# Mutating a nanobody against Sm D3

The target is small nuclear ribonucleoprotein Sm D3 from Peronosporaceae, one of the Sm proteins that form a ring around spliceosomal RNAs. The site combines its N-terminal tip and helix, a nearby methionine, and its last strand and tail.

Target sequence: VGIPTILLHDGEGTIVSIEMKTGETYRGLLDETEDNMNCVMRDAVRTDMNGNTTQVEQVYLRGSQILFIVFPD

Starting nanobody: QVQLQESGGGLVQPGGSLRLSCIASGRTSSIDSMGWFRQVPGKERTFVSGIALDTGLQYYVNSVKGRFTISRDRAKNTVYLQMNSLKPEDTAVYYCAADDSPYGIFYWGQGTQVTVSS

Structure prediction before any mutation:
């Protein structure tokens, strides 16, 4: 299990921020994770490149499209 | 099988910058991620930042995001941690880590001291 996988698993049930390679950011509950870094987030706020926000009840994010993840300390 | 060598630590004033480097050597082909942990005396080693070598996916803890940037040079088997806007609370020994998850092996460097003091 790699560092990214261990961190992602330990982050389930916490509020994380995920920035996509396409520029949008999601901040919300990290609900489920997969070994290939795919993630399900719940109760998230999506912020686009212009700063516009949208509430998202559930979103599936492909690991290949994630630029970075920010975990709580 | 894998050796990690850190460099770039030192003494710096608050607000300053340092760039840490970690070179991996040996049987590195199955290393899938690398990163940095730090340790303050009397406390456990804690995660700082990491990067998935194949995808470039970056990982940060909240306390360093926006100040620290991790990057990689795949050709040199090297990862870097650019540390800007350093604070006294960033003072720690910084350890490079590499994850060889196909073999379930986690490698550590010897550590490099970072001291942020006025």
């Amino acid at each position: 299990v790699g560092i990214p996988t261990i961190l992602l698993h330990d982050g389930e049930g916490t509020i994380v921020s995920i920035e996509m390679k396409t520029g949008e950011t999601y901040r919300g509950l990290l609900d489920e994770t997969e070994d290939n870094m795919n993630c399900v987030m719940r109760d998230a706020v999506r912020t686009d490149m212009n700063g516009n926000t949208t509430q998202v009840e559930q979103v599936y994010l492909r690991g290949s499209q994630i630029l970075f993840i920010v975990f709580p300390d | 099988q894998v050796q990690l060598q850190e460099s770039g630590g030192g003494l710096v004033q608050p607000g300053g910058s340092l760039r840490l480097s970690c070179i991996a050597s040996g049987r590195t082909s199955s290393i899938d991620s690398m990163g940095w942990f730090r340790q303050v005396p009397g406390k456990e080693r804690t995660f700082v930042s990491g990067i998935a070598l194949d995808t470039g996916l970056q990982y940060y803890v909240n306390s360093v995001k926006g100040r620290f940037t991790i990057s990689r040079d795949r050709a040199k088997n090297t990862v870097y941690l650019q540390m800007n806007s350093l604070k006294p609370e960033d003072t720690a020994v910084y350890y490079c880590a590499a994850d060889d998850s196909p073999y379930g092996i986690f490698y550590w460097g010897q550590g490099t001291q970072v001291t942020v003091s006025s």

All structures and binding effects described here come from computational prediction rather than experiment. Residues are numbered sequentially along each chain, not by an antibody scheme.

At the start, the binder's CDR2 loop and the framework after it pair backbone to backbone with target L67, I69 and F71. CDR1 and CDR3 meet the target's N-terminus, from V1 to P4. Each step mutates the working design, meaning the best one so far.

## D to S at position 99, S to T at position 101

In CDR3, D99 rests against target G2 and I3 and hydrogen bonds to the I3 backbone, while S101 touches target V1. Modeling suggests that the binder retains its affinity with both mutations.

S99 keeps the hydrogen bond, and T101 only grazes the target, so the charge at 99 seems dispensable. Neither mutation is kept.

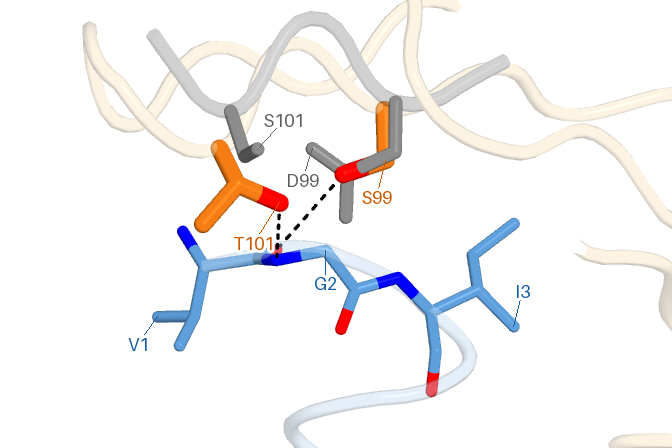
D to S at 99 and S to T at 101 near target V1, G2 and I3, with old side chains gray, new ones orange and target residues blue. Throughout, dashed lines are the polar contacts of just the one model drawn; the text follows the consensus of the predictions, so the two can differ.

## A to R at position 97, D to N at position 99

Binder A97, at the base of CDR3, just brushes target I3, the residue whose backbone D99 bonds to. These mutations are predicted to make a far looser binder than the working design.

The variant has no reliable placement on the target, so its contacts are unknown. A long, charged arginine may fit poorly beside hydrophobic I3, but its effect cannot be separated from the asparagine's. Both are dropped.

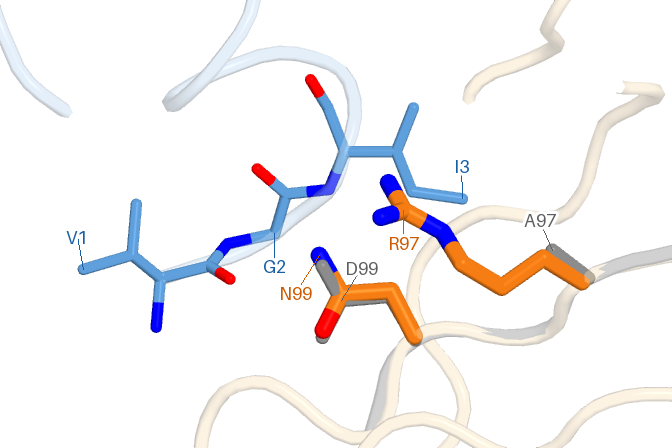
A to R at 97 and D to N at 99, overlaid on the earlier pose beside target V1, G2 and I3.

## Y to F at position 59

Y59 in CDR2 sits among target P4, L7, M37, I69 and F71. Relative to the working design, removing its hydroxyl gives a better predicted binder.

F59 touches the same residues except M37, and binder L57 loses contact with target I69. The patch is nonpolar, so it probably favors a plain ring over one with a hydroxyl that is costly to bury. F59 joins the working design.

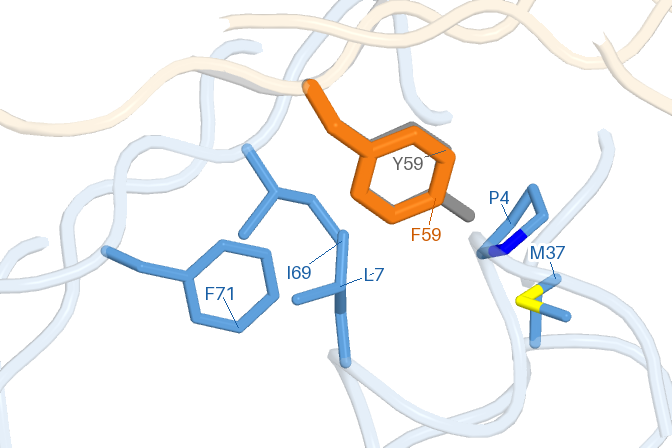
Y to F at 59 among target P4, L7, M37, I69 and F71.

## L to R at position 57, S to T at position 101

L57 in CDR2 now lies against target M37, I66 and F68, and binder S101 hydrogen bonds to the backbone of target V1. With this pair, predicted binding goes down sharply.

No dependable bound arrangement emerges. A charge among three hydrophobic residues is a plausible cause, though arginine is not tested alone. The working design stands.

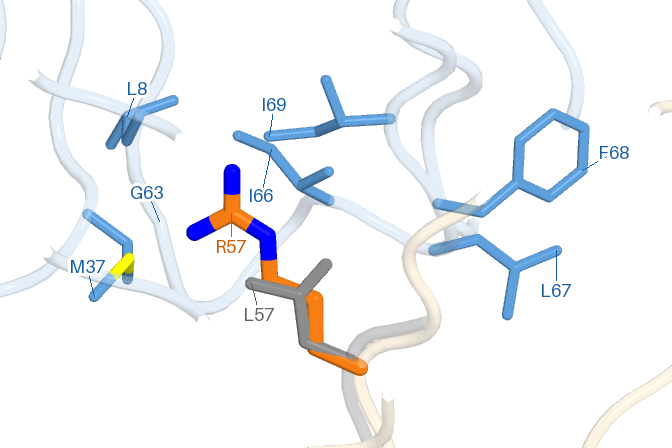
L to R at 57, overlaid on the earlier pose near target M37, I66 and F68.

## Q to V at position 58, F to V at position 59

Binder Q58 makes backbone hydrogen bonds with target L67 and I69 and leans on F68. Its neighbor F59 contacts target P4, L7, I69 and F71. Modeling suggests that with two valines the binder loses much of its affinity.

V58 lacks the bond to L67, V59 falls short of I69, and binder S33 no longer presses on target P4. Weaker strand pairing and an underfilled patch could both contribute. Neither valine stays.

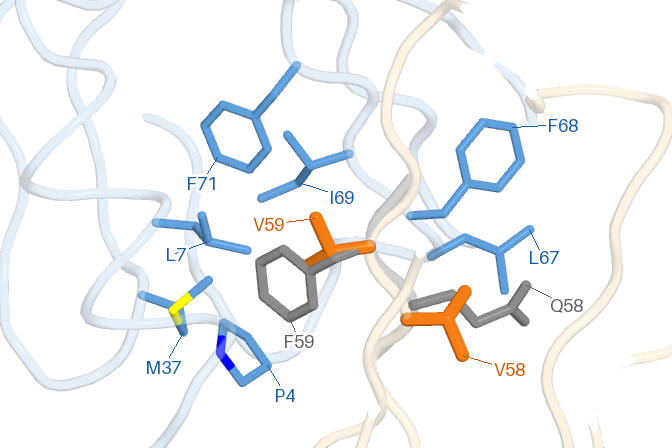
Q to V at 58 and F to V at 59, with target P4, L7, L67, I69 and F71.

## D to K at position 99

This mutation reverses the charge of binder D99, which sits against target G2 and I3. The modeled binder is neither tighter nor looser than the working design.

K99 gives up the hydrogen bond but touches target I3 and I6, while binder F59 picks up target L8. The new packing may offset the lost bond, and charge again seems to matter little here. D99 remains.

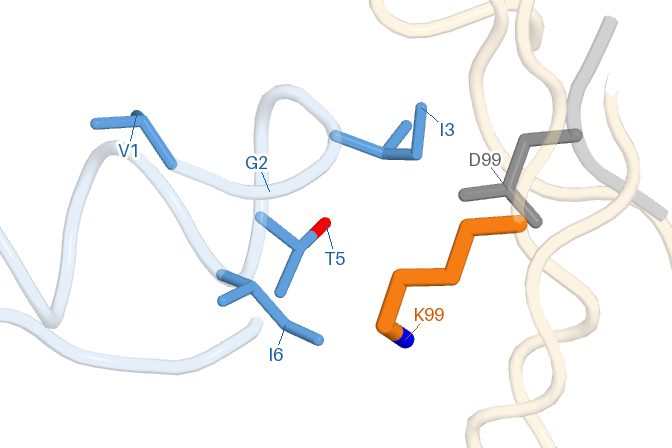
D to K at 99 beside target G2, I3 and I6.

## F to Y at position 59, S to T at position 101

Binder F59 occupies the patch between the target's helix and strand, and S101 bonds to target V1. Relative to the working design, these mutations make a poorer predicted binder.

Y59 trades target P4 for M37, and T101 holds no lasting contact. The result fits the earlier preference for phenylalanine, although losing the V1 bond may add to it. Both are discarded.

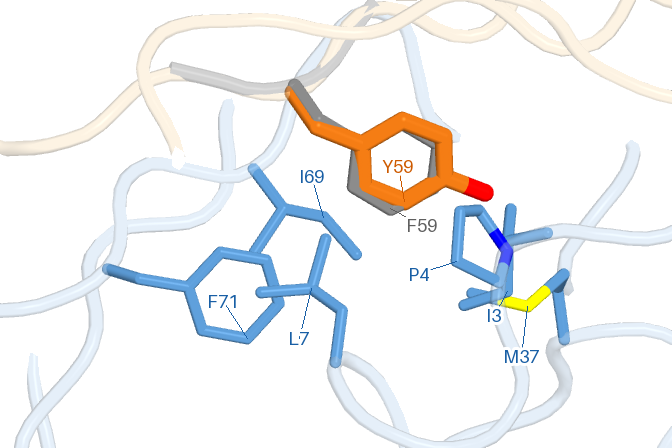
F to Y at 59 with target P4, L7, M37, I69 and F71.

## S to G at position 33

S33 in CDR1 hydrogen bonds to the backbone of target I3 and touches P4. With its side chain removed, predicted binding stays put.

G33 hardly reaches either residue, but binder A52 now meets target P4, which may compensate. The working design keeps S33.

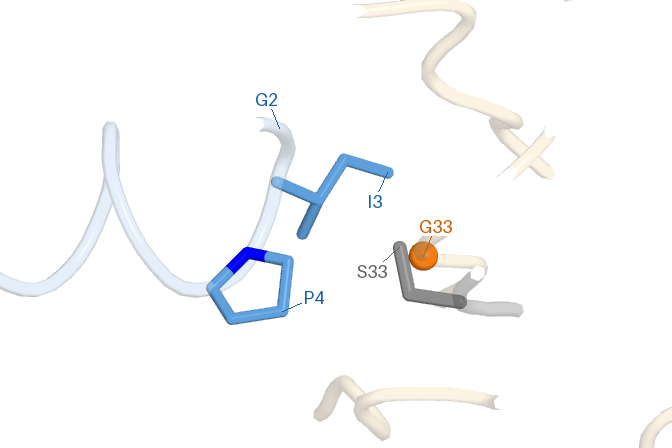
S to G at 33 near target G2, I3 and P4.

## G to F at position 56

G56 in CDR2 only skims target L67. Modeling suggests that the binder keeps about the same affinity with phenylalanine here.

The ring makes no more than glancing contact either, although binder L57 gains target I69. Position 56 probably lies too far out for added bulk to count, and the mutation is left behind.

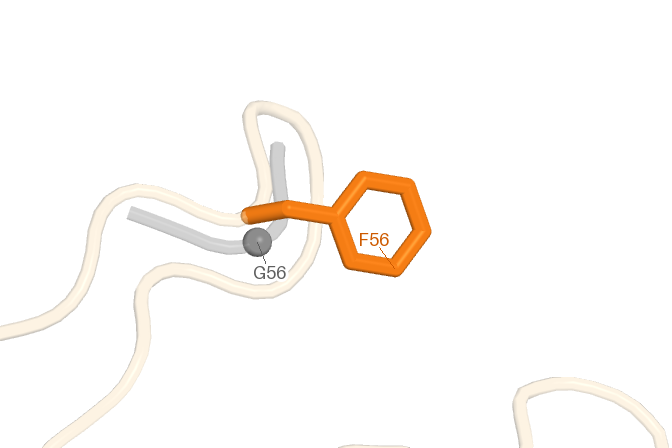
G to F at 56, with no target residue close enough to draw.

## L to F at position 57

Binder L57, nestled against target M37, I66 and F68, becomes a larger residue that is still hydrophobic. The result is expected to be a far looser binder than the working design.

F57 keeps M37 and I66 but swaps F68 for I69. That exchange hardly explains so large a drop, though a rigid, flat ring may fit this surface less well than leucine. L57 stays.

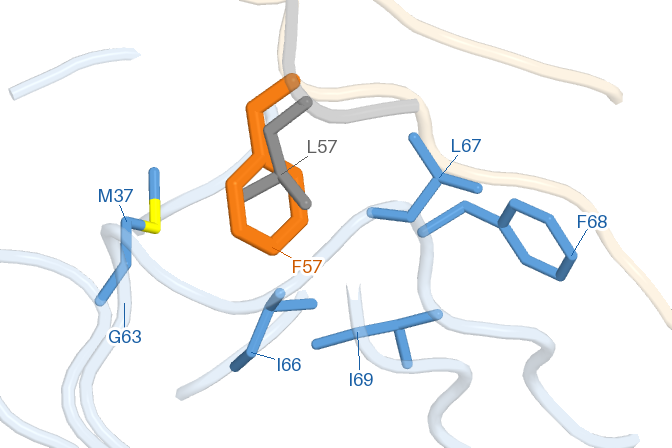
L to F at 57 against target M37, I66, F68 and I69.

## G to S at position 56, Q to M at position 58

Binder G56 sits at the fringe near target L67, while Q58 pairs with the target strand and touches F68. Together, the mutations make a better predicted binder than the working design.

S56 remains peripheral. M58 preserves both backbone bonds and now lies against target L67 instead of F68. Methionine may suit that leucine better than a polar amide does, and serine may steady the loop, but neither is tested alone. Both are carried forward.

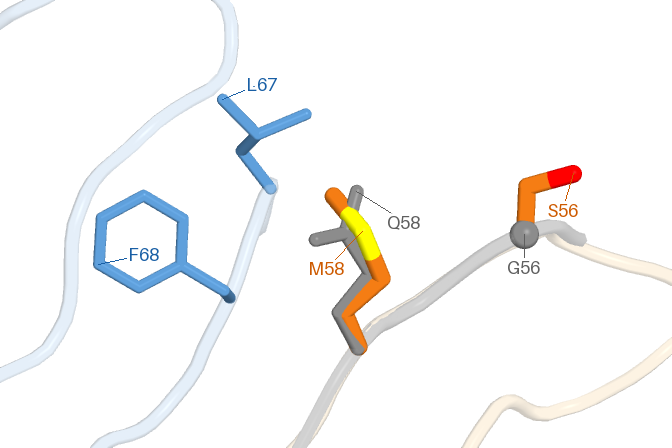
G to S at 56 and Q to M at 58 beside target L67 and F68.

## F to Y at position 59, D to S at position 99

Binder F59 now touches target P4, L7, M37, I69 and F71, and D99 bonds to the backbone of target G2 and I3. On making both changes, computed binding falls steeply.

Y59 loses L7, S99 loses both hydrogen bonds, and binder L57 shifts from target F68 to I69. The hydroxyl is again a likely burden. Serine at 99 seems harmless in the first step, but there it keeps a hydrogen bond, so it may share the blame here. Neither is adopted.

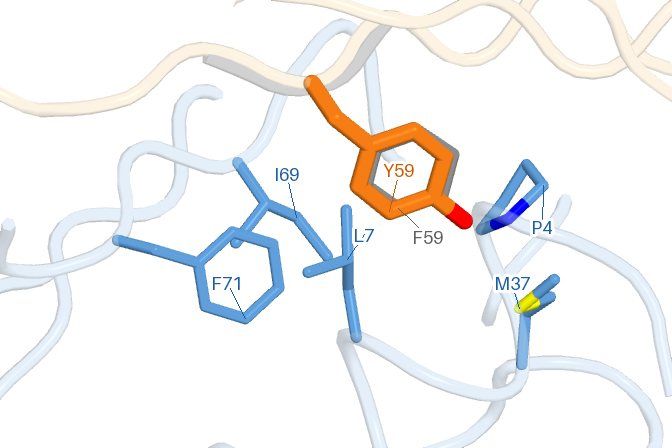
F to Y at 59 surrounded by target P4, L7, M37, I69 and F71.

## A to I at position 52, F to I at position 106

A52 in CDR2 scarcely reaches target P4, and F106 in CDR3 rests on target I3. Modeling suggests that with two isoleucines the binder gains a great deal of affinity.

I52 spans target P4 and M37. I106 still touches target I3, now joined by binder framework residue F37. The larger residue at 52 may fill a gap while the smaller one at 106 lets I3 settle against the framework, but the credit belongs to the pair. Both enter the working design.

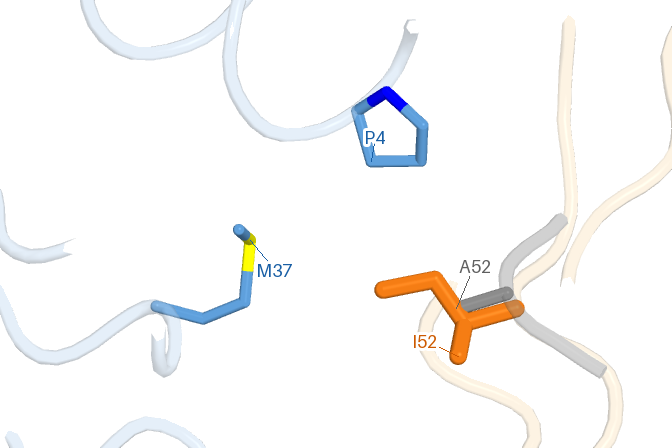
A to I at 52 next to target P4 and M37.

## F to W at position 59

In this working design, F59 contacts target P4, I69 and F71. Tryptophan is predicted to make the binder far looser.

W59 adds target L7 and M37, yet binder F37 loses target I3. The bigger ring may wedge the surfaces out of alignment, so touching more residues need not mean fitting better. F59 is retained.

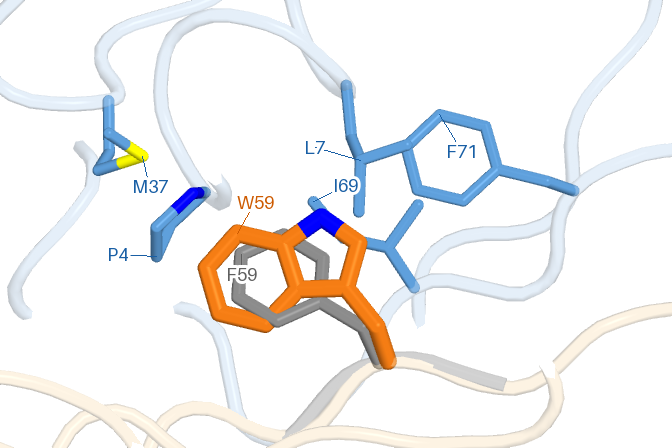
F to W at 59 among target P4, L7, M37, I69 and F71.

## L to I at position 57

Binder L57 still lies against target M37, I66 and F68. Relative to the working design, its isomer isoleucine makes a poorer predicted binder.

I57 holds only M37. Size and hydrophobicity are about the same, so shape is the likely reason: branching next to the backbone seems to keep it from reaching I66 and F68. Leucine keeps its place.

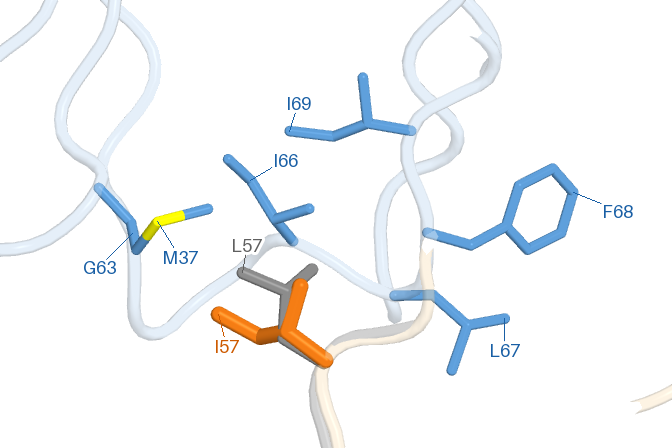
L to I at 57 near target M37, I66 and F68.

## S to V at position 33, I to L at position 52

Binder S33 and I52 both touch target P4, and I52 also reaches target M37. With these two mutations, predicted binding goes down.

V33 gains target I3, but L52 loses M37 and binder F37 parts from I3. Leucine may fill the space less well, or valine may crowd the target helix. The step cannot tell these apart, and both mutations are dropped.

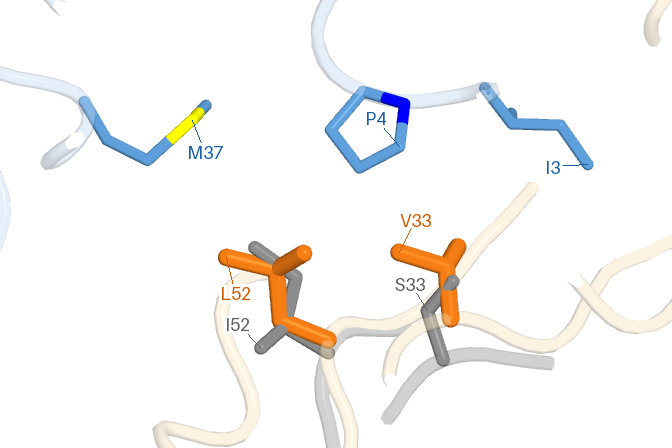
S to V at 33 and I to L at 52 with target I3, P4 and M37.

## The final design

The best design overall carries A to I at position 52, G to S at 56, Q to M at 58, Y to F at 59 and F to I at 106. It is predicted to bind far better than the starting nanobody, with a confidently modeled interface.

Final sequence: QVQLQESGGGLVQPGGSLRLSCIASGRTSSIDSMGWFRQVPGKERTFVSGIILDTSLMFYVNSVKGRFTISRDRAKNTVYLQMNSLKPEDTAVYYCAADDSPYGIIYWGQGTQVTVSS

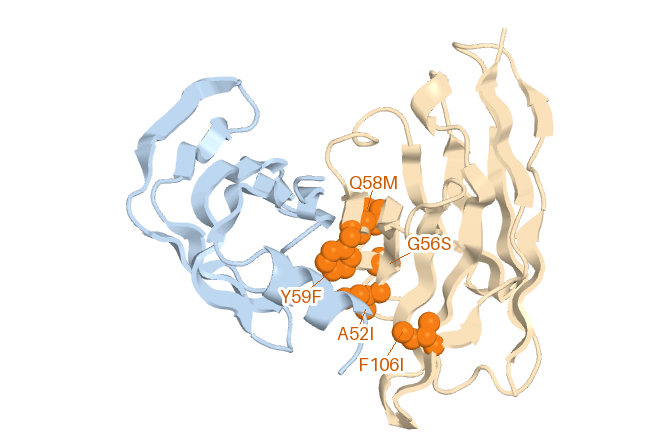
The final complex, with the target pale blue, the binder pale orange and the mutated side chains as orange spheres.

## What this target wants

The predictions favor a binder that pairs with the target's last strand. Binder M58, Y60 and N62 make backbone hydrogen bonds along target L67, I69 and F71. Nearby, binder N62 and S63 bond to target D73, and binder K65 lies over target F68 and V70.

Beside that strand, they favor closely fitted hydrophobic side chains: phenylalanine at 59 against target P4, I69 and F71, and leucine at 57 against target M37, I66 and F68. Isoleucines at 52 and 106, covering target P4, M37 and I3, are favored as a pair, as are serine at 56 and methionine at 58. Binder positions 33, 56 and 99 look more forgiving, since each accepts a very different residue with little predicted change.

The predictions argue against tyrosine or tryptophan at 59, and against phenylalanine or isoleucine at 57. Arginine at 57 or 97, valines at 58 and 59, and valine at 33 with leucine at 52 also fare poorly, though each is seen only in a paired mutation. On this surface, a side chain's shape appears to matter as much as its hydrophobicity.